Tuning a helical minibinder against an anti-sigma factor antagonist

The starting design is an 81-residue minibinder that lays two helices against an anti-sigma factor antagonist from Micromonosporaceae. All structures and binding effects here are model predictions, and none is an experimental measurement.

Target sequence: MAFDCTIERQDDRLVVVPEGDIDVASAAAMRQVLQQIMDRREYHHIDVDMRAVTFLDSSGLGMFVAAHRAATARGVALRLIEPGPVVRMVLEVTNLNEVLTGTTAQPS

Starting binder sequence: SPALRREERRLRAKSLEKVVRAIDESAERANRIARKLDRGADPREVRRELKRANVEFLRAVLALKLELQEALREARRRAAQ

Computed backbone of the complex, before any changes:
């Protein structure tokens, strides 16, 4: 079971592109990638492109929530972008869409 | 009504805290289950346990979502009186 992740630089923004499942088996590897990026202190925007992410469970969500908090504490804007249908469903059920994508939910 | 919007924001924030706690608890449980693989447990059995844990997590989050919806409905009802 392989976890793979592509990183693309666009000025002060870094786009991280994971592929496949983000679950208990891969969450730690993803966290390491995000931590290493934040430790370099070269970027103030981290976009995680979720387009190729096929599954996301509580381990992945927990990792992203923790990473978002760590980024905020360092003045870095971490956002999930381009969620596919599965990720969108998970974000909607958990009410984490606004927090993790930076978009305003329209339920009220 | 600015007062209603402020109360709705407070209720959503409180619900979010509960969701994050549920995520943390479920992730910790998933870690304990997954560590059995490192100790030679049957992968099929571990997968079954992880699936069950994920279902329980989704049920807990759904319950929190319903709780929030009820609280929002009550706040809106009070504001209309």
């Amino acid at each position: 079971m392989a976890f793979d992740c592509t990183i693309e630089r666009q000025d002060d923004r870094l786009v991280v592109v994971p592929e496949g499942d983000i679950d208990v088996a891969s969450a730690a590897a993803m966290r390491q990638v995000l931590q290493q990026i934040m430790d370099r202190r070269e970027y103030h925007h981290i976009d995680v492109d979720m387009r190729a992410v096929t599954f996301l469970d509580s381990s992945g969500l927990g990792m992203f929530v923790a990473a978002h908090r760590a980024a905020t504490a360092r003045g870095v804007a971490l956002r999930l972008i381009e969620p596919g249908p599965v990720v969108r469903m998970v974000l909607e059920v958990t009410n984490l869409n606004e927090v993790l994508t930076g978009t305003t939910a329209q339920p009220s | 009504s600015p007062a209603l919007r402020r109360e709705e924001r407070r209720l959503r924030a409180k619900s979010l805290e509960k969701v994050v706690r549920a995520i943390d608890e479920s992730a910790e449980r998933a870690n304990r289950i997954a560590r059995k693989l490192d100790r030679g447990a049957d992968p099929r059995e571990v997968r079954r346990e992880l699936k069950r844990a994920n279902v329980e997590f989704l049920r807990a989050v759904l319950a929190l979502k319903l709780e929030l919806q009820e609280a929002l409905r009550e706040a809106r009802r009070r504001a209309a009186q």

On binder helix 1, Leu16, Val19, Val20 and Ile23 rest against target Val99, Thr94, Val65 and Leu61 respectively, and Ser26 hydrogen-bonds to target Ser58. Binder Ala30 and Ala34 join Leu50 of helix 2 around Val24, on a target loop. Further along helix 2, Phe57 lies against target Ser58 and Leu61, Val61 meets target Val93 and Thr94, and Lys65 hydrogen-bonds to the backbone of target Glu92.

Mutations are always in the binder. Each step is built on, and compared with, the best design so far, called the reference.

1. K65L puts leucine in place of the helix 2 lysine that bonds to the backbone of target Glu92. The modelled interaction gets much weaker, and the starting design remains the reference. The variant has no reliable predicted placement on the target. Leucine's side chain cannot donate a hydrogen bond, so a lost polar anchor is a likely part of the cause.

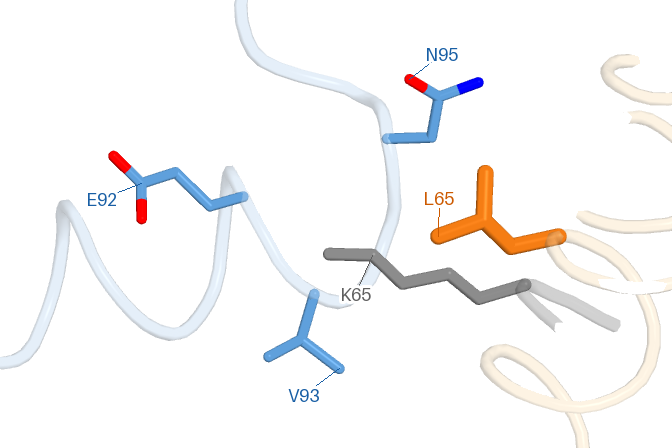
K65L beside target Glu92, Val93 and Asn95, with the old side chain in gray, the new one in orange and target residues in blue. Each close-up shows one of several predicted models, with close polar atoms joined by dashes; a bond that most other predictions lack is treated as absent in the text.

2. R12W changes a helix 1 arginine that only grazes target Pro107, while K51M changes a helix 2 lysine with no consistent target contact. Together they strengthen the modelled interaction, and both enter the reference. Trp12 lies against target Asn95, which binder Lys65 now also reaches, while Met51 has no regular partner. The broad indole ring plausibly adds useful contact surface, but neither mutation is tested alone.

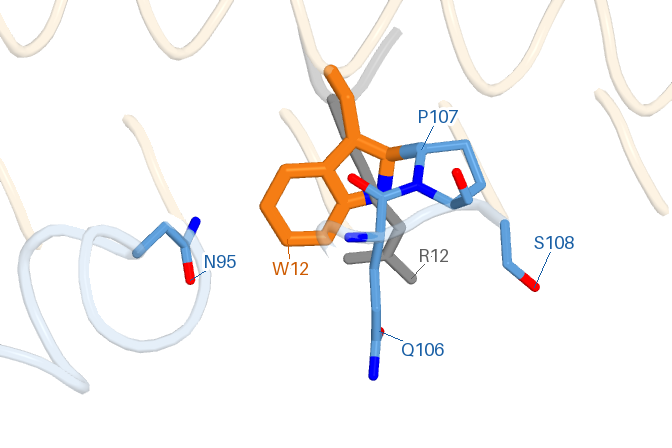
R12W with target Asn95, Gln106, Pro107 and Ser108.

3. A27H enlarges a helix 1 alanine whose backbone hydrogen-bonds to target Ser58. The modelled interaction is essentially unchanged, so Ala27 stays. The histidine touches target Ser59 and hydrogen-bonds to it. That bond may only repay the cost of taking water away from two polar groups.

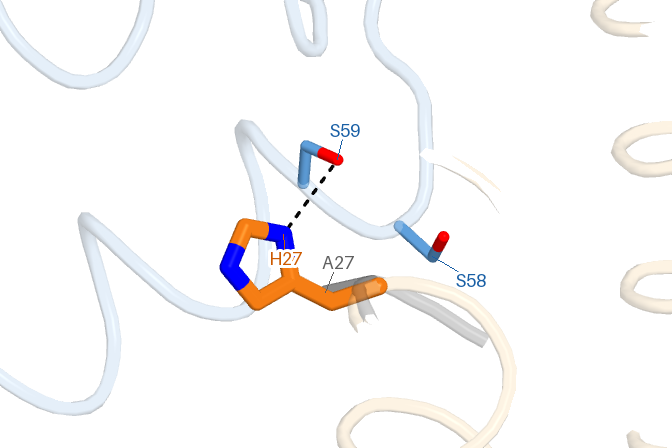
A27H next to target Ser58 and Ser59.

4. K65L is now made in the reference carrying Trp12 and Met51. Here the lysine forms both a backbone hydrogen bond and a salt bridge with target Glu92, and lies along target Val93 and Asn95. The result is a much weaker modelled interaction, and the lysine is kept. Again the binder cannot be placed with confidence, suggesting that hydrocarbon alone is no substitute for a long side chain with a charged tip.

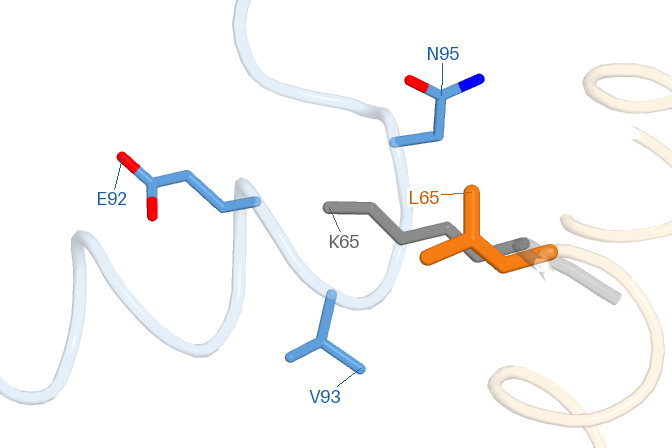
K65L with target Glu92, Val93 and Asn95.

5. S26L is paired with K65L, replacing the helix 1 serine that bonds to target Ser58 along with the lysine that engages target Glu92. The modelled interaction weakens sharply, and neither is retained. No trustworthy arrangement of the complex emerges. Since K65L does comparable damage alone, this says little about Leu26, except that it does not rescue the design.

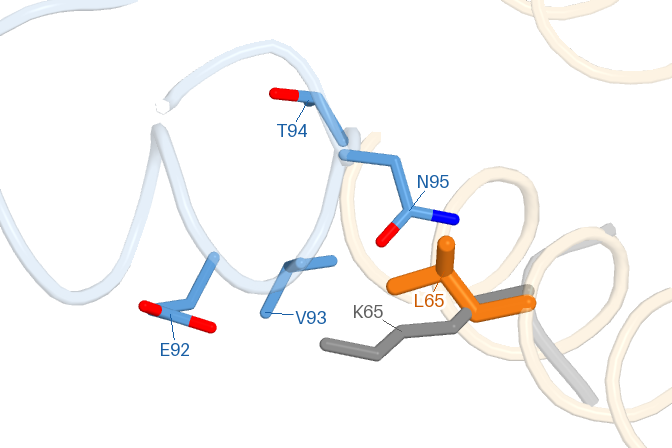
K65L, with the variant overlaid on the earlier design's pose, near target Glu92, Val93, Thr94 and Asn95.

6. A27T alters the alanine whose backbone bonds to target Ser58, and L50E alters the helix 2 leucine resting on target Val24. This pair leaves the modelled interaction far weaker and is dropped. The binding geometry is too uncertain to read. Glutamate may put an unpaired charge against a nonpolar valine, and beta-branched threonine suits a helix less well than alanine, so either could be responsible.

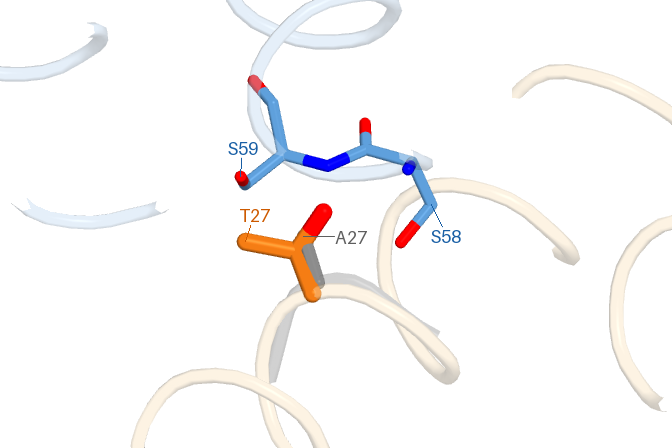
A27T alongside target Ser58 and Ser59.

7. N54H and F57S both fall on helix 2. Asn54 only brushes target Phe55, Asp57 and Ser58, whereas Phe57 sits against target Ser58 and Leu61. The modelled interaction gets much weaker, and the reference stands. No dependable pose is predicted. Swapping a central aromatic ring for a small hydroxyl probably leaves a gap, although the histidine may contribute too.

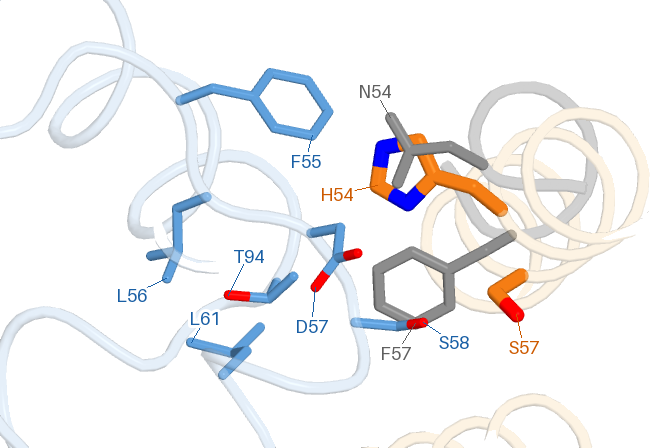
N54H and F57S with target Phe55, Leu56, Asp57, Ser58, Leu61 and Thr94.

8. N54Q adds one methylene to the same asparagine, which is just within reach of target Phe55, Asp57 and Ser58. The modelled interaction gets stronger, and Gln54 joins the reference. It fits against target Phe55 and Asp57 and hydrogen-bonds to the backbone of target Leu56. The amide chemistry is the same, so the likely gain is reach: the longer side chain can deliver that group to the target loop.

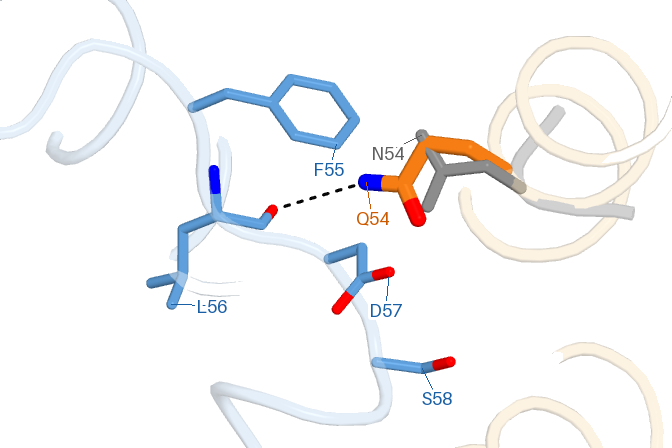
N54Q beside target Phe55, Leu56, Asp57 and Ser58.

9. I23Q replaces a helix 1 isoleucine seated on target Ser58 and Leu61, and L58Y replaces a helix 2 leucine that skims target Met89 and Val93. A large weakening of the modelled interaction follows, and both are discarded. The binder's position is left unresolved. Glutamine may bury a polar group against the target's leucine, or tyrosine may be too bulky for its site, and this step cannot separate the two.

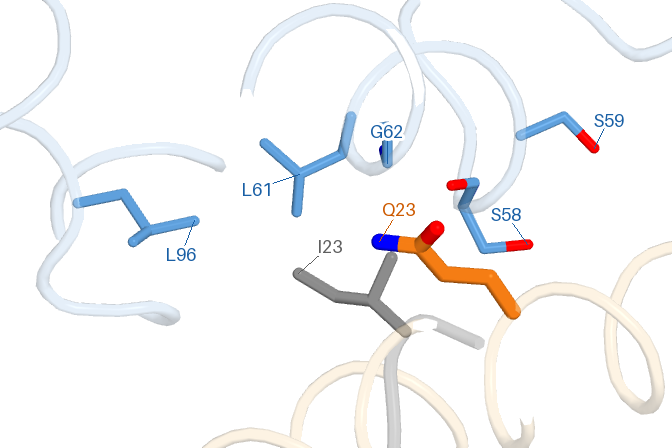
I23Q among target Ser58, Ser59, Leu61, Gly62 and Leu96.

10. V19A and N31S shorten two helix 1 residues, a valine that contacts target Thr94 and an asparagine that hardly reaches target Val24. The modelled interaction is much weaker, so the reference is unchanged. Ala19 now only grazes target Thr94, while Ser31 is as marginal as the asparagine was. Lost packing at binder position 19 is the more visible explanation, though it is not isolated.

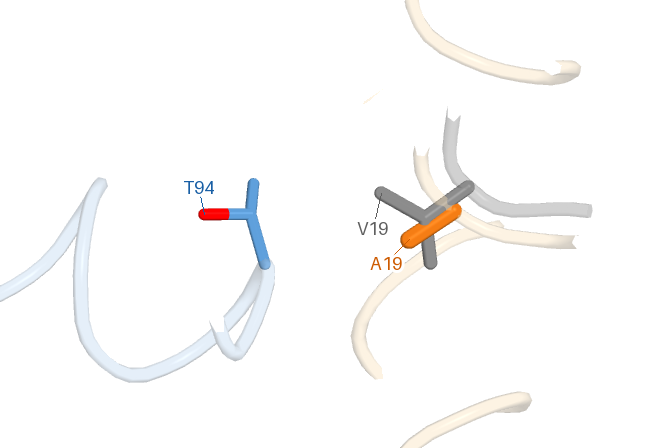
V19A next to target Thr94.

11. L50W puts a large aromatic ring in place of the leucine on target Val24. It weakens the modelled interaction greatly, and Leu50 stays. The tryptophan contacts target Phe55 and Asp57 instead, hydrogen-bonding to the latter, and binder Gln54 gains a bond to target Ser58. However, binder Met51 and Gln54 both lose the contact they have with target Phe55 in the reference, and binder Ala27 loses its backbone bond to target Ser58. The ring appears to win its contacts by disturbing a better arrangement.

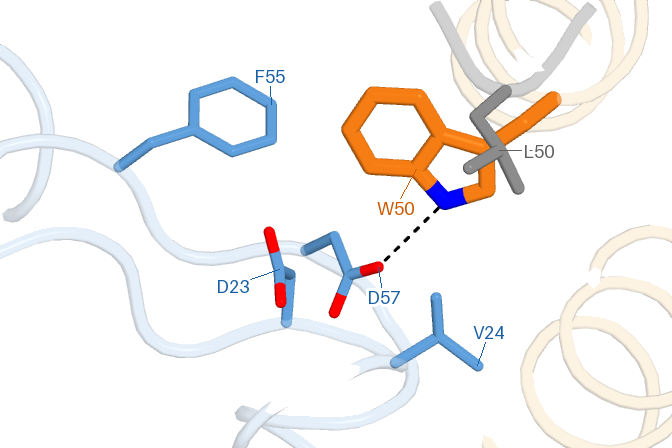
L50W with target Asp23, Val24, Phe55 and Asp57.

12. L62F enlarges a helix 2 leucine that makes only glancing contact with target Val93. The strength of the modelled interaction stays about level, and the reference keeps Leu62. Phenylalanine does settle against target Val93, but extra contact at this apparently peripheral position seems to be worth little.

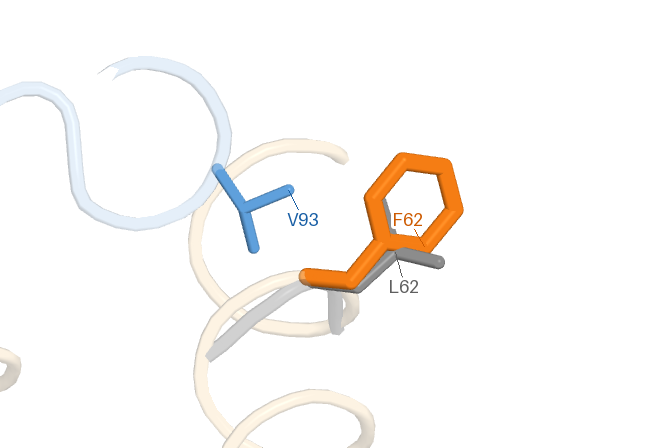
L62F beside target Val93.

13. Q54H changes the glutamine that contacts target Phe55 and Asp57 and bonds to the target's Leu56 backbone. F57I comes with it, replacing the ring that lies on target Ser58, Leu61 and Thr94. The modelled interaction becomes far weaker, and neither is carried forward. There is no credible pose to inspect. Histidine may miss the glutamine's hydrogen-bond geometry, and isoleucine may not fill the ring's space.

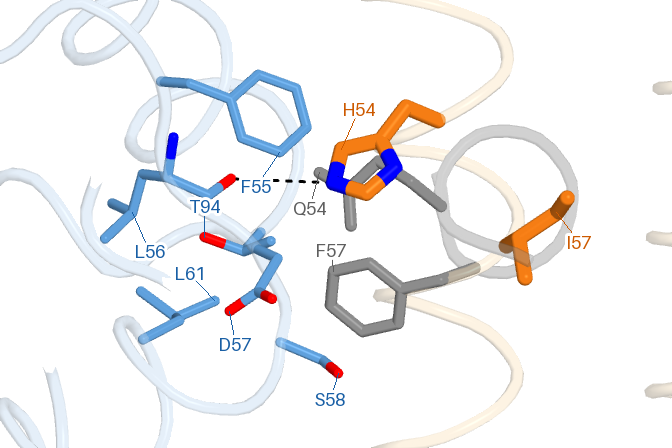
Q54H and F57I with target Phe55, Leu56, Asp57, Ser58, Leu61 and Thr94.

14. F57V changes only the phenylalanine spanning target Ser58, Leu61 and Thr94. On its own it makes the modelled interaction much weaker, so Phe57 remains. The prediction settles on no reliable complex. Valine is also nonpolar, which suggests that the size and flat shape of the ring matter. That reading fits the serine and isoleucine variants as well.

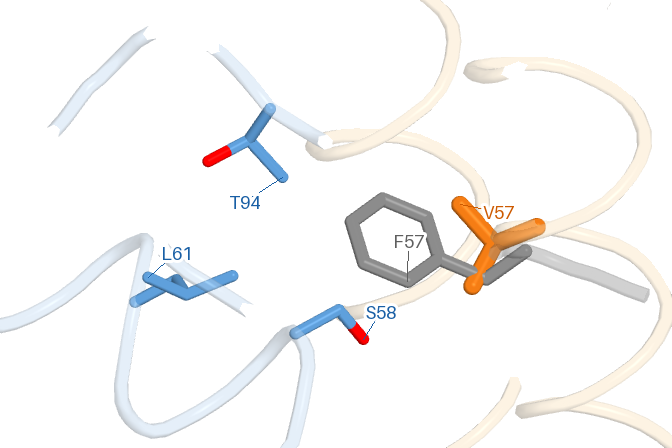
F57V, with the variant superimposed on the earlier design's pose, near target Ser58, Leu61 and Thr94.

15. N31M replaces the asparagine at the fringe of target Val24, and Q54R replaces the glutamine engaging target Phe55, Leu56 and Asp57. The modelled interaction drops steeply in strength, and the reference holds. With the placement in doubt, no new contacts can be assigned. Arginine might seem a natural partner for target Asp57, but it could be too long to keep the backbone bond. An effect of the methionine cannot be excluded.

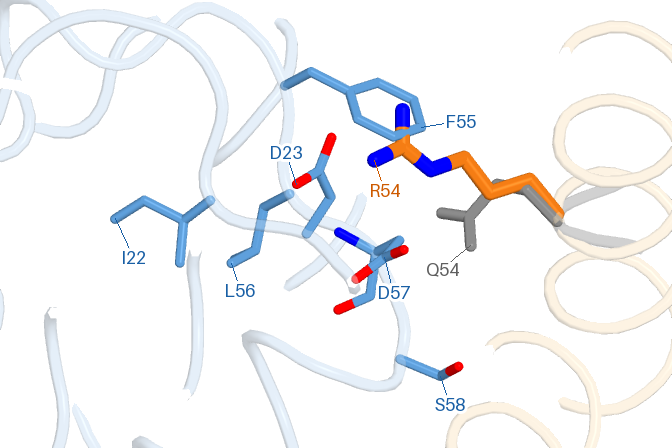
Q54R, with the variant laid over the earlier design's pose, among target Ile22, Asp23, Phe55, Leu56, Asp57 and Ser58.

16. L58M swaps the leucine that lightly touches target Met89 and Val93, while V61E swaps the helix 2 valine seated on target Val93 and Thr94. The modelled interaction comes out much weaker, and both are left behind. No convincing bound position is found. Burying a carboxylate against a largely nonpolar patch is the likelier problem, since methionine is a mild change, but the two are only tested together.

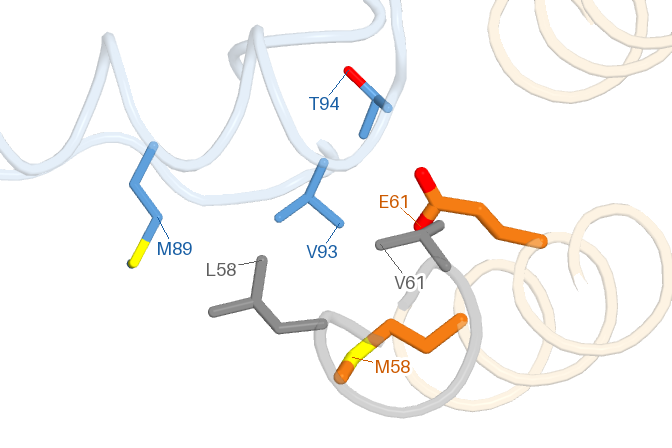
V61E and L58M with target Met89, Val93 and Thr94.

17. V61A trims that same valine where it meets target Val93 and Thr94. This gives a stronger modelled interaction, and Ala61 enters the reference. Alanine touches the same target residues, so the contacts do not explain the gain. It may let the helices sit together more comfortably, or its greater helix propensity may help.

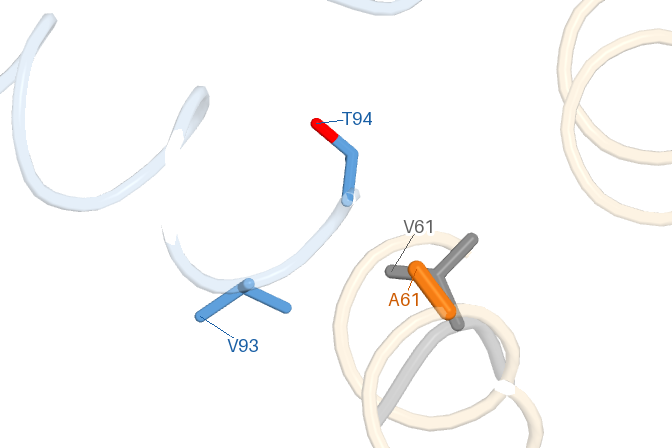
V61A beside target Val93 and Thr94.

18. K65A cuts back the lysine that hydrogen-bonds and salt-bridges to target Glu92 and runs along target Val93 and Asn95. The modelled interaction gets weaker, and Lys65 is retained. Alanine loses the bonds to target Glu92 and scarcely reaches the other two residues. Both alanine and leucine lack the charged tip, which probably explains why both fall short. The milder loss here could reflect alanine's smaller size or the changed reference.

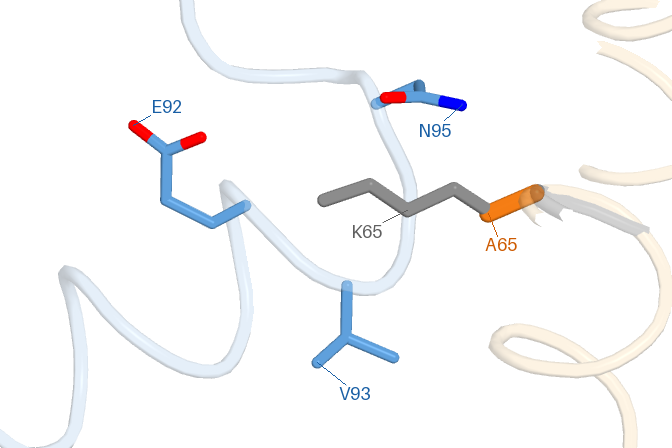
K65A with target Glu92, Val93 and Asn95.

The best design overall is the one from step 17, carrying R12W, K51M, N54Q and V61A. Its modelled interaction is much stronger than that of the start, and its interface is predicted with confidence.

Final binder sequence: SPALRREERRLWAKSLEKVVRAIDESAERANRIARKLDRGADPREVRRELMRAQVEFLRAALALKLELQEALREARRRAAQ

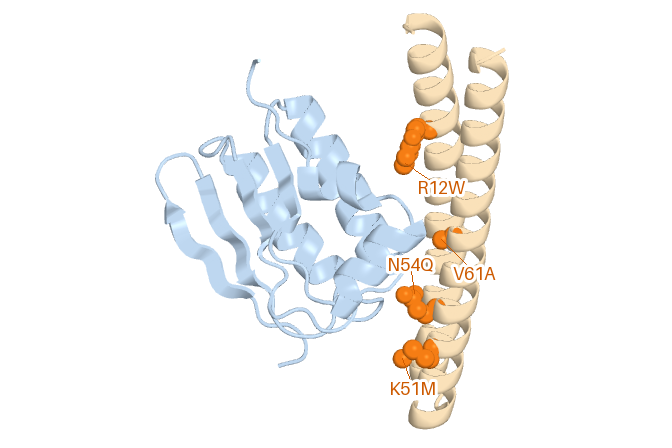
The whole final complex, with the target in pale blue, the binder in pale orange and side chains that differ from the start as orange spheres.

Against this target, the predictions favor closely sized side chains along binder helix 2. They prefer leucine at 50 against target Val24, glutamine at 54 to reach the target's Leu56 backbone, and a phenylalanine ring at 57 over target Ser58, Leu61 and Thr94. Binder position 61 does best with a small alanine facing target Val93 and Thr94, and position 65 with a long, positive lysine for target Glu92.

On helix 1, the favored design has Ile23 on target Leu61, Ser26 and the Ala27 backbone bonded to target Ser58, and Ala30 and Ala34 against target Val24. Binder Trp12, on target Asn95, and Met51, on target Phe55, are supported as a pair. Keeping binder Val19 also looks prudent, although it is not among the main final contacts.

The predictions argue against shrinking binder Phe57, replacing Lys65 with a nonpolar residue, or crowding position 50 with tryptophan. Less directly, paired mutations warn against acidic or polar groups at the nonpolar contacts made by binder positions 23, 50 and 61. Larger side chains at binder positions 27 and 62 add contacts with no clear gain in predicted binding, so fit appears to count for more than added contact.